Client: How does a nanobody grip a site that mixes opposite charges, greasy side chains and exposed backbone? My target is a DUF38 domain-containing protein from Caenorhabditis.

Target sequence: MQLESTKDWDLYLDRCPDLGVGFARKFMDIDVNIRSSLNFGSVSNETIDDFIERMGDLKIFDRTDALVRFETNNPEKHMIMKKFERRQYSREHRFVMVVVSADIEASQYDNYLFG

Starting nanobody: QVQLVESGGGSVQAGGSLRLSCAASGRTSDVDDMAWFRQAPGKERENVAVIVPEDGITYYAESVKGRFTISRDNAKNTVYLQMNSLKPEDTAVYYCAARSSNDFRFLKPEYYDYWGQGTQVTVSS

Structure prediction before any mutation:
């Protein structure tokens, strides 16, 4: 059994009613590998601020209207989460979150989120 | 099966402009995302720009932002790359790429199923 390979997560969900909170907490707790990611949609026009409120106490290192960078339980790893623009024929709002090194620069966000 | 054919490459002086085109044919119902990549000698193939079917989703590499514009004619399954203010550093073979997957990630060449043969762009100082 390759224990380190079980920490490489790459998840796509059509819809996620809790705005990814359950998976975010799991990614934080089980110390998944850098570049582990979750992409999901929601059924309403929820925001990054809504995610932050639902998470509760959260140490935030960077925040915009469409993006948040926050702690994990491993001080060498952070999470970033980004909201996408709407699709033309859908009320679906897409979000991606990804585990990153705590040392990355903001210019590297897109490489992790979309790489 | 999808075929991609690039056109519009050539040589220009720094500061000049070129417009690349890429036409998709075959099973074009399998074409969702289209992208431009480029490869300079001795370098890895890198993403230049991506366009997805949905409005408002385009991506540009930081090195070309503000100078290059990707656009798409969905009726013709053709993607364009307008390249303005060209620099010698833009010299490369430019490749059109396409995929049917809706995977969120789109920056790496391995995410794309179909590739054109490439068109040379040379920018002299």

Consultant: It has to match each kind of chemistry in the right place. All structures and binding effects here come from computation, not experiment. Numbering runs sequentially along each chain rather than by an antibody scheme, and every swap is in the binder.

Client: What about N102W, F104Y and L107Q in CDR3? N102 grazes target Y12, F104 lies against target N39, F84, V96 and L113, and L107 meets target N111, F114 and G115.

Consultant: This variant is expected to reduce affinity. It has no reliable pose, so I can only infer that added bulk, or polar groups on greasy surfaces, fit poorly.

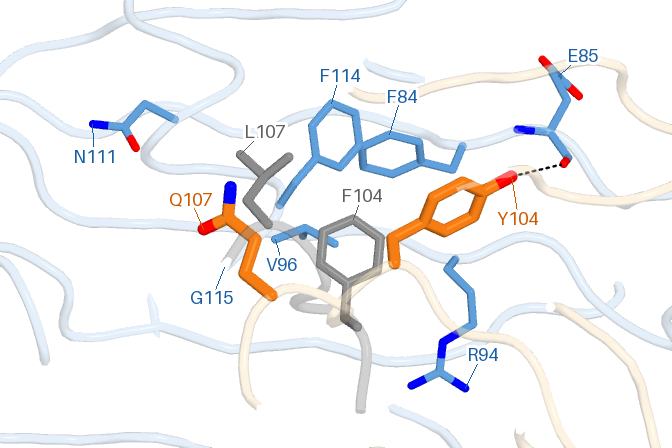
F104Y and L107Q near target F84, V96 and F114, with old side chains gray, new ones orange and target residues blue. Here and below, any dashes link polar atoms that lie close in one sampled model; only those that persist from model to model count as bonds in the text.

Client: And V52L in CDR2 with N102D? V52 has no lasting contact, and N102 only brushes target Y12.

Consultant: The pair is expected to enhance affinity and becomes the running best. Both new residues touch target R86, and D102 adds a backbone hydrogen bond there and a salt bridge to target R87. An acid plausibly suits this basic loop, though either swap could be responsible.

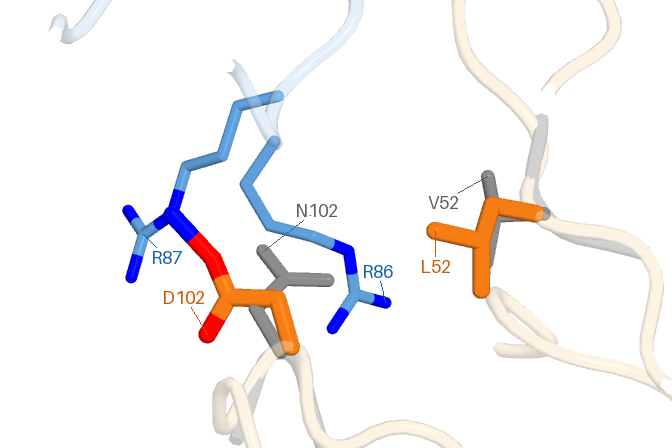
N102D and V52L beside target R86 and R87, with the old binder overlaid on the new pose.

Client: Suppose we add D55G, I57V and L107N. In CDR2, D55 sits near the like-charged target E85, which I57 grazes. L107 rests on target N111, F114 and G115.

Consultant: Expect a large reduction in affinity. No dependable pose emerges. Any relief of charge repulsion may be outweighed by a polar amide beside target F114, or by glycine loosening CDR2.

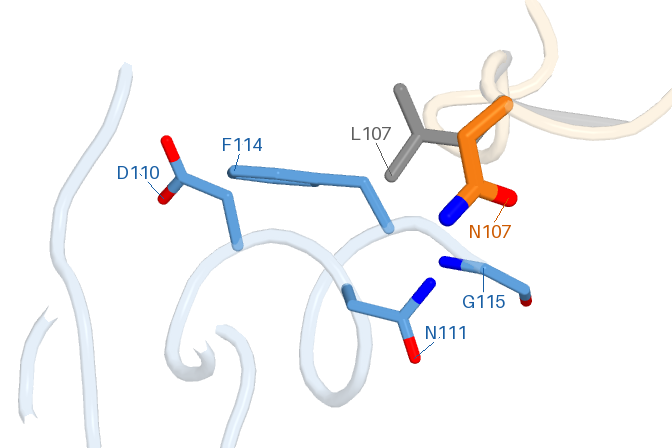
L107N overlaid on the earlier pose, near target N111, F114 and G115.

Client: How about I57T, F104P and L107A? I57 and L107 have those same neighbors, while F104 covers target N39, F84 and V96.

Consultant: Together they are expected to enhance affinity greatly, and all carry forward. The binder shifts: P104 keeps phenylalanine's partners and adds target R94, A107 hydrogen-bonds backbone to backbone with target F114, and binder D33 pairs with target R87. T57 makes no steady contact. Smaller side chains and proline's rigidity may let CDR3 seat better, but no swap is isolated.

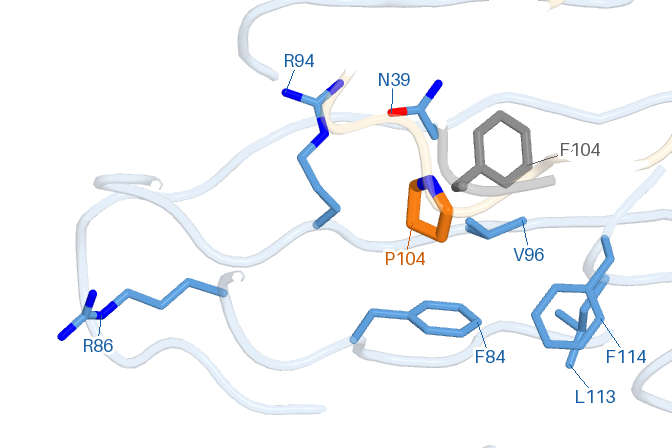
F104P among target N39, F84, R94 and V96.

Client: What of E54D, P104F and R105K? E54 touches target Q88, and P104 occupies the patch around target F84. R105 forms a salt bridge with target D10 and hydrogen bonds with target S37 and the L11 backbone.

Consultant: Predicted affinity falls sharply, with no trustworthy pose. Lysine keeps the charge but probably cannot reproduce arginine's spread of hydrogen bonds, and phenylalanine may no longer fit the shifted loop.

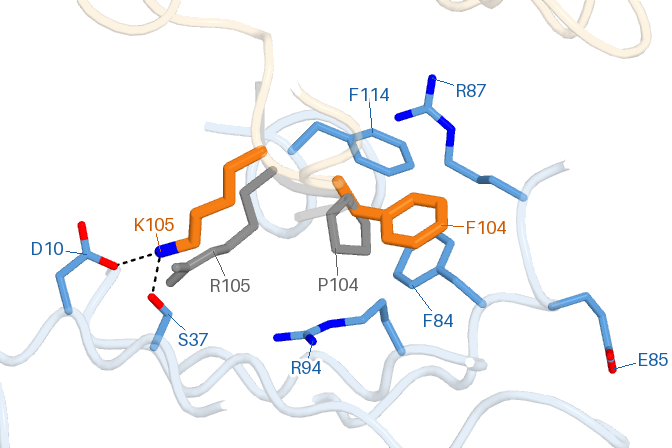
R105K and P104F near target D10, S37 and F84.

Client: Consider Y59R in CDR2 with A107I. Y59 leans on target F114, while A107 bonds to that residue's backbone and touches target G115.

Consultant: These are expected to reduce affinity substantially. The binder's placement is uncertain, but branched isoleucine could crowd the backbone pairing, and arginine removes a ring from beside target F114.

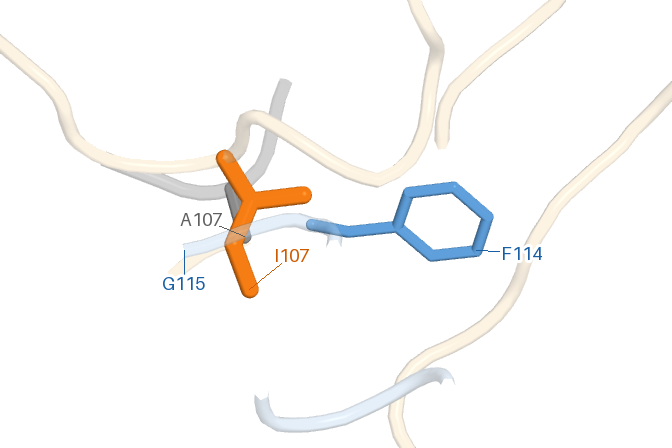
A107I overlaid on the earlier pose, beside target F114 and G115.

Client: What happens with P104N and F106V? P104 sits against target F84 and V96, and F106 holds target F114 through packing and a backbone hydrogen bond.

Consultant: A steep drop in affinity is expected. Without a settled pose, my inference is that asparagine suits the partly greasy patch poorly, while valine offers target F114 less surface.

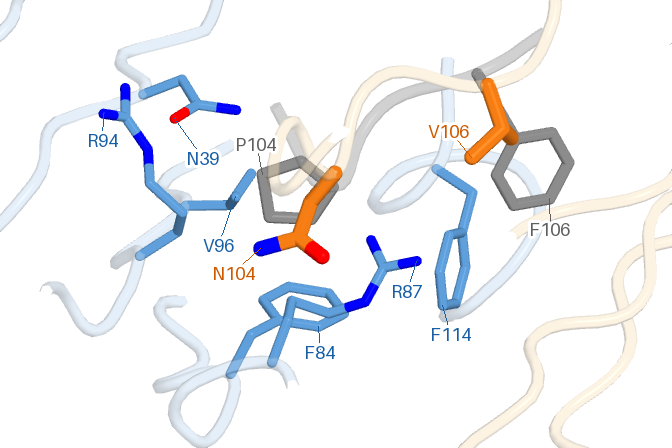
P104N and F106V near target F84, V96 and F114.

Client: And D103N alone? D103 lies against target Y12 and hydrogen-bonds to target N39.

Consultant: That swap is expected to reduce affinity. N103 keeps both contacts, but binder D102 loses its hydrogen bond to target Y12 and its packing on target R94, even as other hydrogen bonds appear. The charge may help position the loop, though the local contacts don't explain the loss.

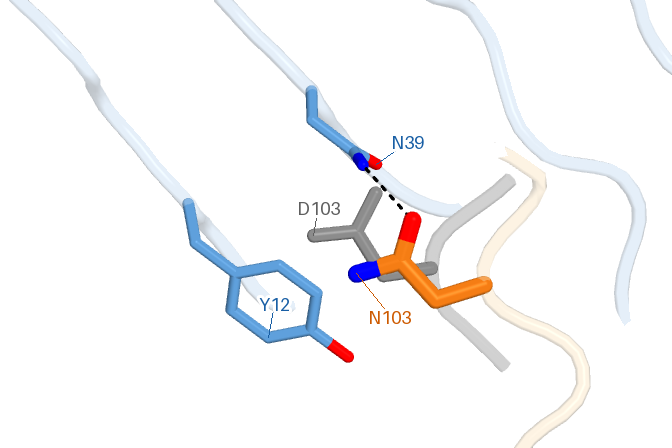
D103N beside target Y12 and N39.

Client: What does E54D do by itself? E54 rests against target Q88.

Consultant: Predicted affinity is essentially unchanged, so the running best keeps E54. D54 hydrogen-bonds to the backbone of target Q88 and touches target Y89. This position seems to accept either length of acid.

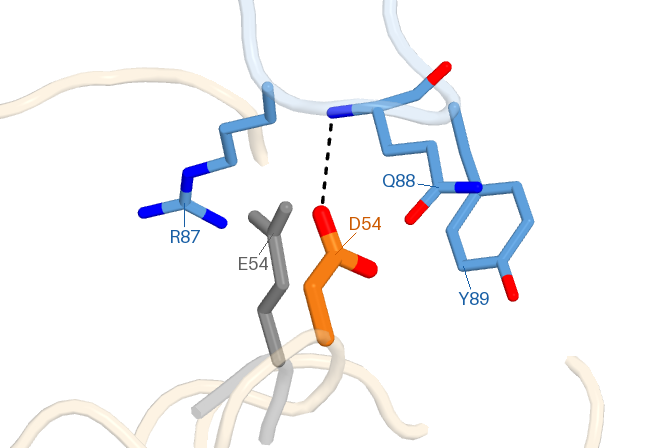
E54D near target R87, Q88 and Y89.

Client: Take Y59E, P104V and Y111N. Y59 contacts target F114, P104 the target's F84 patch, and Y111 in CDR3 hydrogen-bonds to target D10.

Consultant: This variant is expected to reduce affinity severely, and its pose is unresolved. Valine is compact but lacks proline's backbone constraint, which may matter. Losing either tyrosine's reach could also contribute.

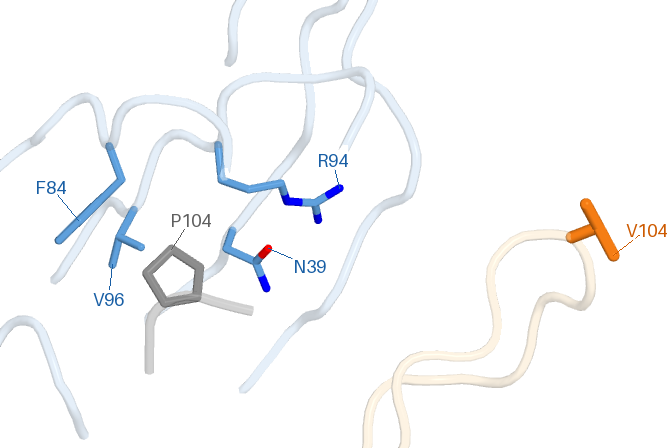
P104V overlaid on the earlier pose, among target N39, F84, R94 and V96.

Client: How do P104F and R105F fare? The proline meets target F84 and V96, and the arginine ties together target D10, L11 and S37.

Consultant: Affinity is expected to be far lower, with no convincing pose. Phenylalanine cannot supply arginine's charge or hydrogen bonds, and adjacent rings may overcrowd the site.

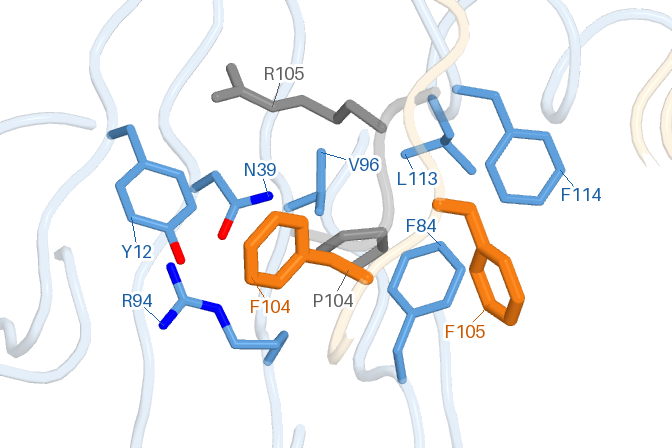
R105F and P104F near target Y12, N39, F84 and F114.

Client: And P104I, F106E and A107L? P104 sits on the same patch, while F106 and A107 both pair with the backbone of target F114.

Consultant: The prediction is a major reduction in affinity. No clear pose shows why, but a charge beside the ring of target F114, flanked by bulkier side chains, could disrupt that pairing.

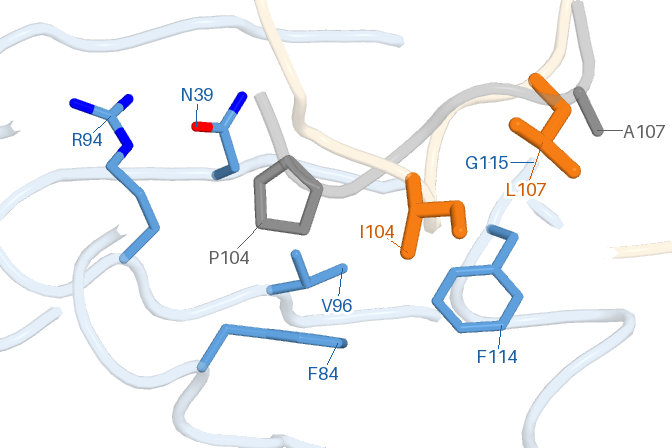
P104I and A107L overlaid on the earlier pose, near target F84, V96 and F114.

Client: What about P53I in CDR2? P53 has no stable contact with the target.

Consultant: It is expected to enhance affinity and joins the running best. I53 makes no stable contact either, and binder D33 and S101 lose their bonds to target R87, while binder R99 escapes that residue's like charge. The contacts give no clear explanation, though removing proline may let CDR2 relax.

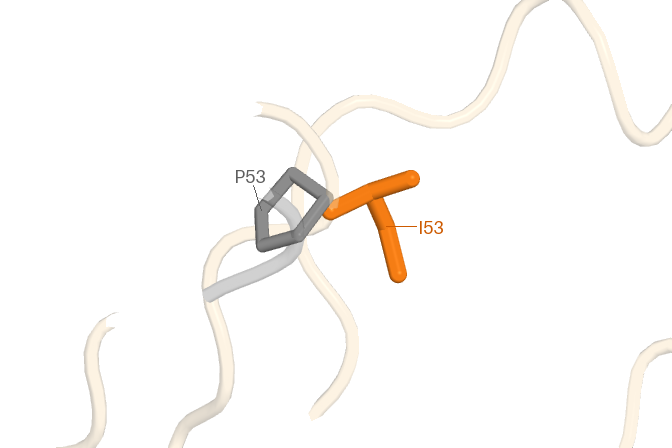
P53I, with no target residue near enough to draw.

Client: Suppose we add S29F, E54D and Y59H. S29 in CDR1 has no regular partner, E54 pairs with target R86 and bonds to the target's Q88 backbone, and Y59 touches target F114.

Consultant: Expected affinity rises, making this the running best. D54 keeps the backbone bond but pairs with target R87, which binder D32, D33 and L52 now also engage. H59 still meets target F114, and F29 finds no steady partner. Gathering around target R87 may be the benefit, although no single swap earns the credit.

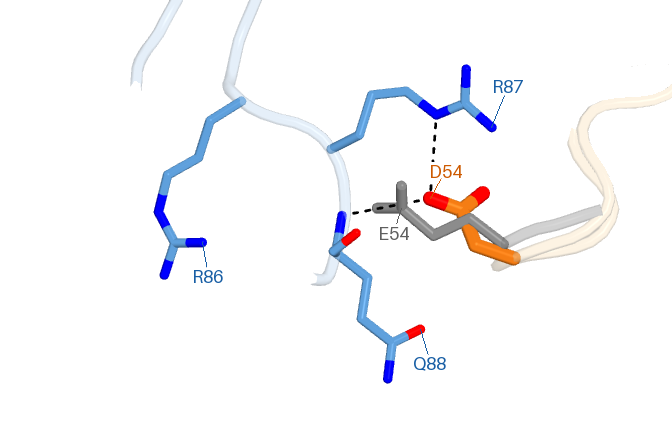
E54D beside target R86, R87 and Q88.

Client: How about S101A, D102E and Y111K? S101 skims target Y12 and R87, D102 hydrogen-bonds to target Y12 and forms a salt bridge with target R94, and Y111 bonds to target D10.

Consultant: They are expected to reduce affinity heavily, leaving the pose undetermined. Glutamate may be too long to serve both of aspartate's partners, and lysine may not replace tyrosine's packing despite complementing target D10 in charge.

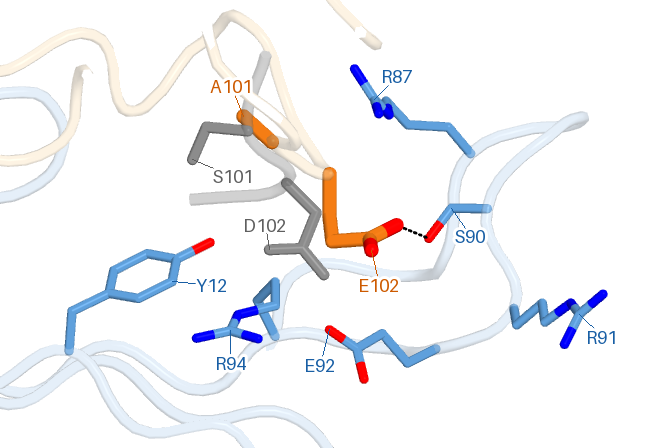
D102E and S101A near target Y12, R87 and R94.

Client: And R105Y alone? R105 bonds to target D10, L11 and S37 and lies along target L38, V96 and F114.

Consultant: This swap is expected to reduce affinity greatly. The binder shifts, and Y105 touches target Y12, N39, V96, F114 and G115 but makes none of arginine's polar bonds. Binder D102 also loses its bond to target Y12. Packing apparently cannot substitute for that network.

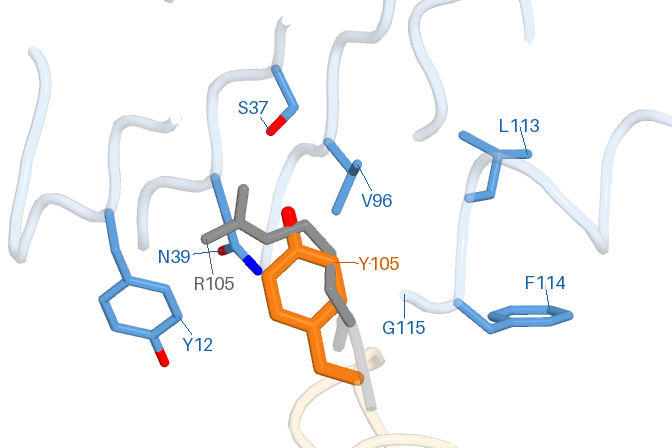
R105Y among target Y12, S37, N39, V96 and F114.

Client: Which design comes out best overall?

Consultant: The one carrying S29F, V52L, P53I, E54D, I57T, Y59H, N102D, F104P and L107A. Its interface is modelled with confidence, and its predicted affinity is far above the starting nanobody's.

Final sequence: QVQLVESGGGSVQAGGSLRLSCAASGRTFDVDDMAWFRQAPGKERENVAVILIDDGTTHYAESVKGRFTISRDNAKNTVYLQMNSLKPEDTAVYYCAARSSDDPRFAKPEYYDYWGQGTQVTVSS

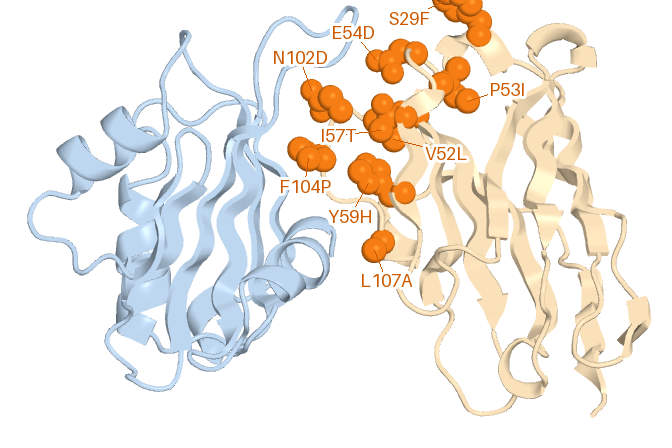
The final complex, with the target pale blue, the binder pale orange and changed side chains as orange spheres.

Client: So what does this target want from a binder?

Consultant: The predictions favor an interface carried by CDR3. The clearest case is arginine at 105, reaching target D10, L11 and S37. Around it they favor compact, rigid P104 against target F84 and V96, aromatic F106 and small A107 along target F114, and Y111 at target D10, though those preferences rest on combined swaps.

They also favor acids: D102 at target Y12 and R94, D103 at target N39, and D33 and D54 around target R87. In CDR2, they support a ring at 59 and isoleucine over proline at 53. They argue against replacing R105, neutralizing D103, giving up P104, or putting bulky or polar side chains at 107.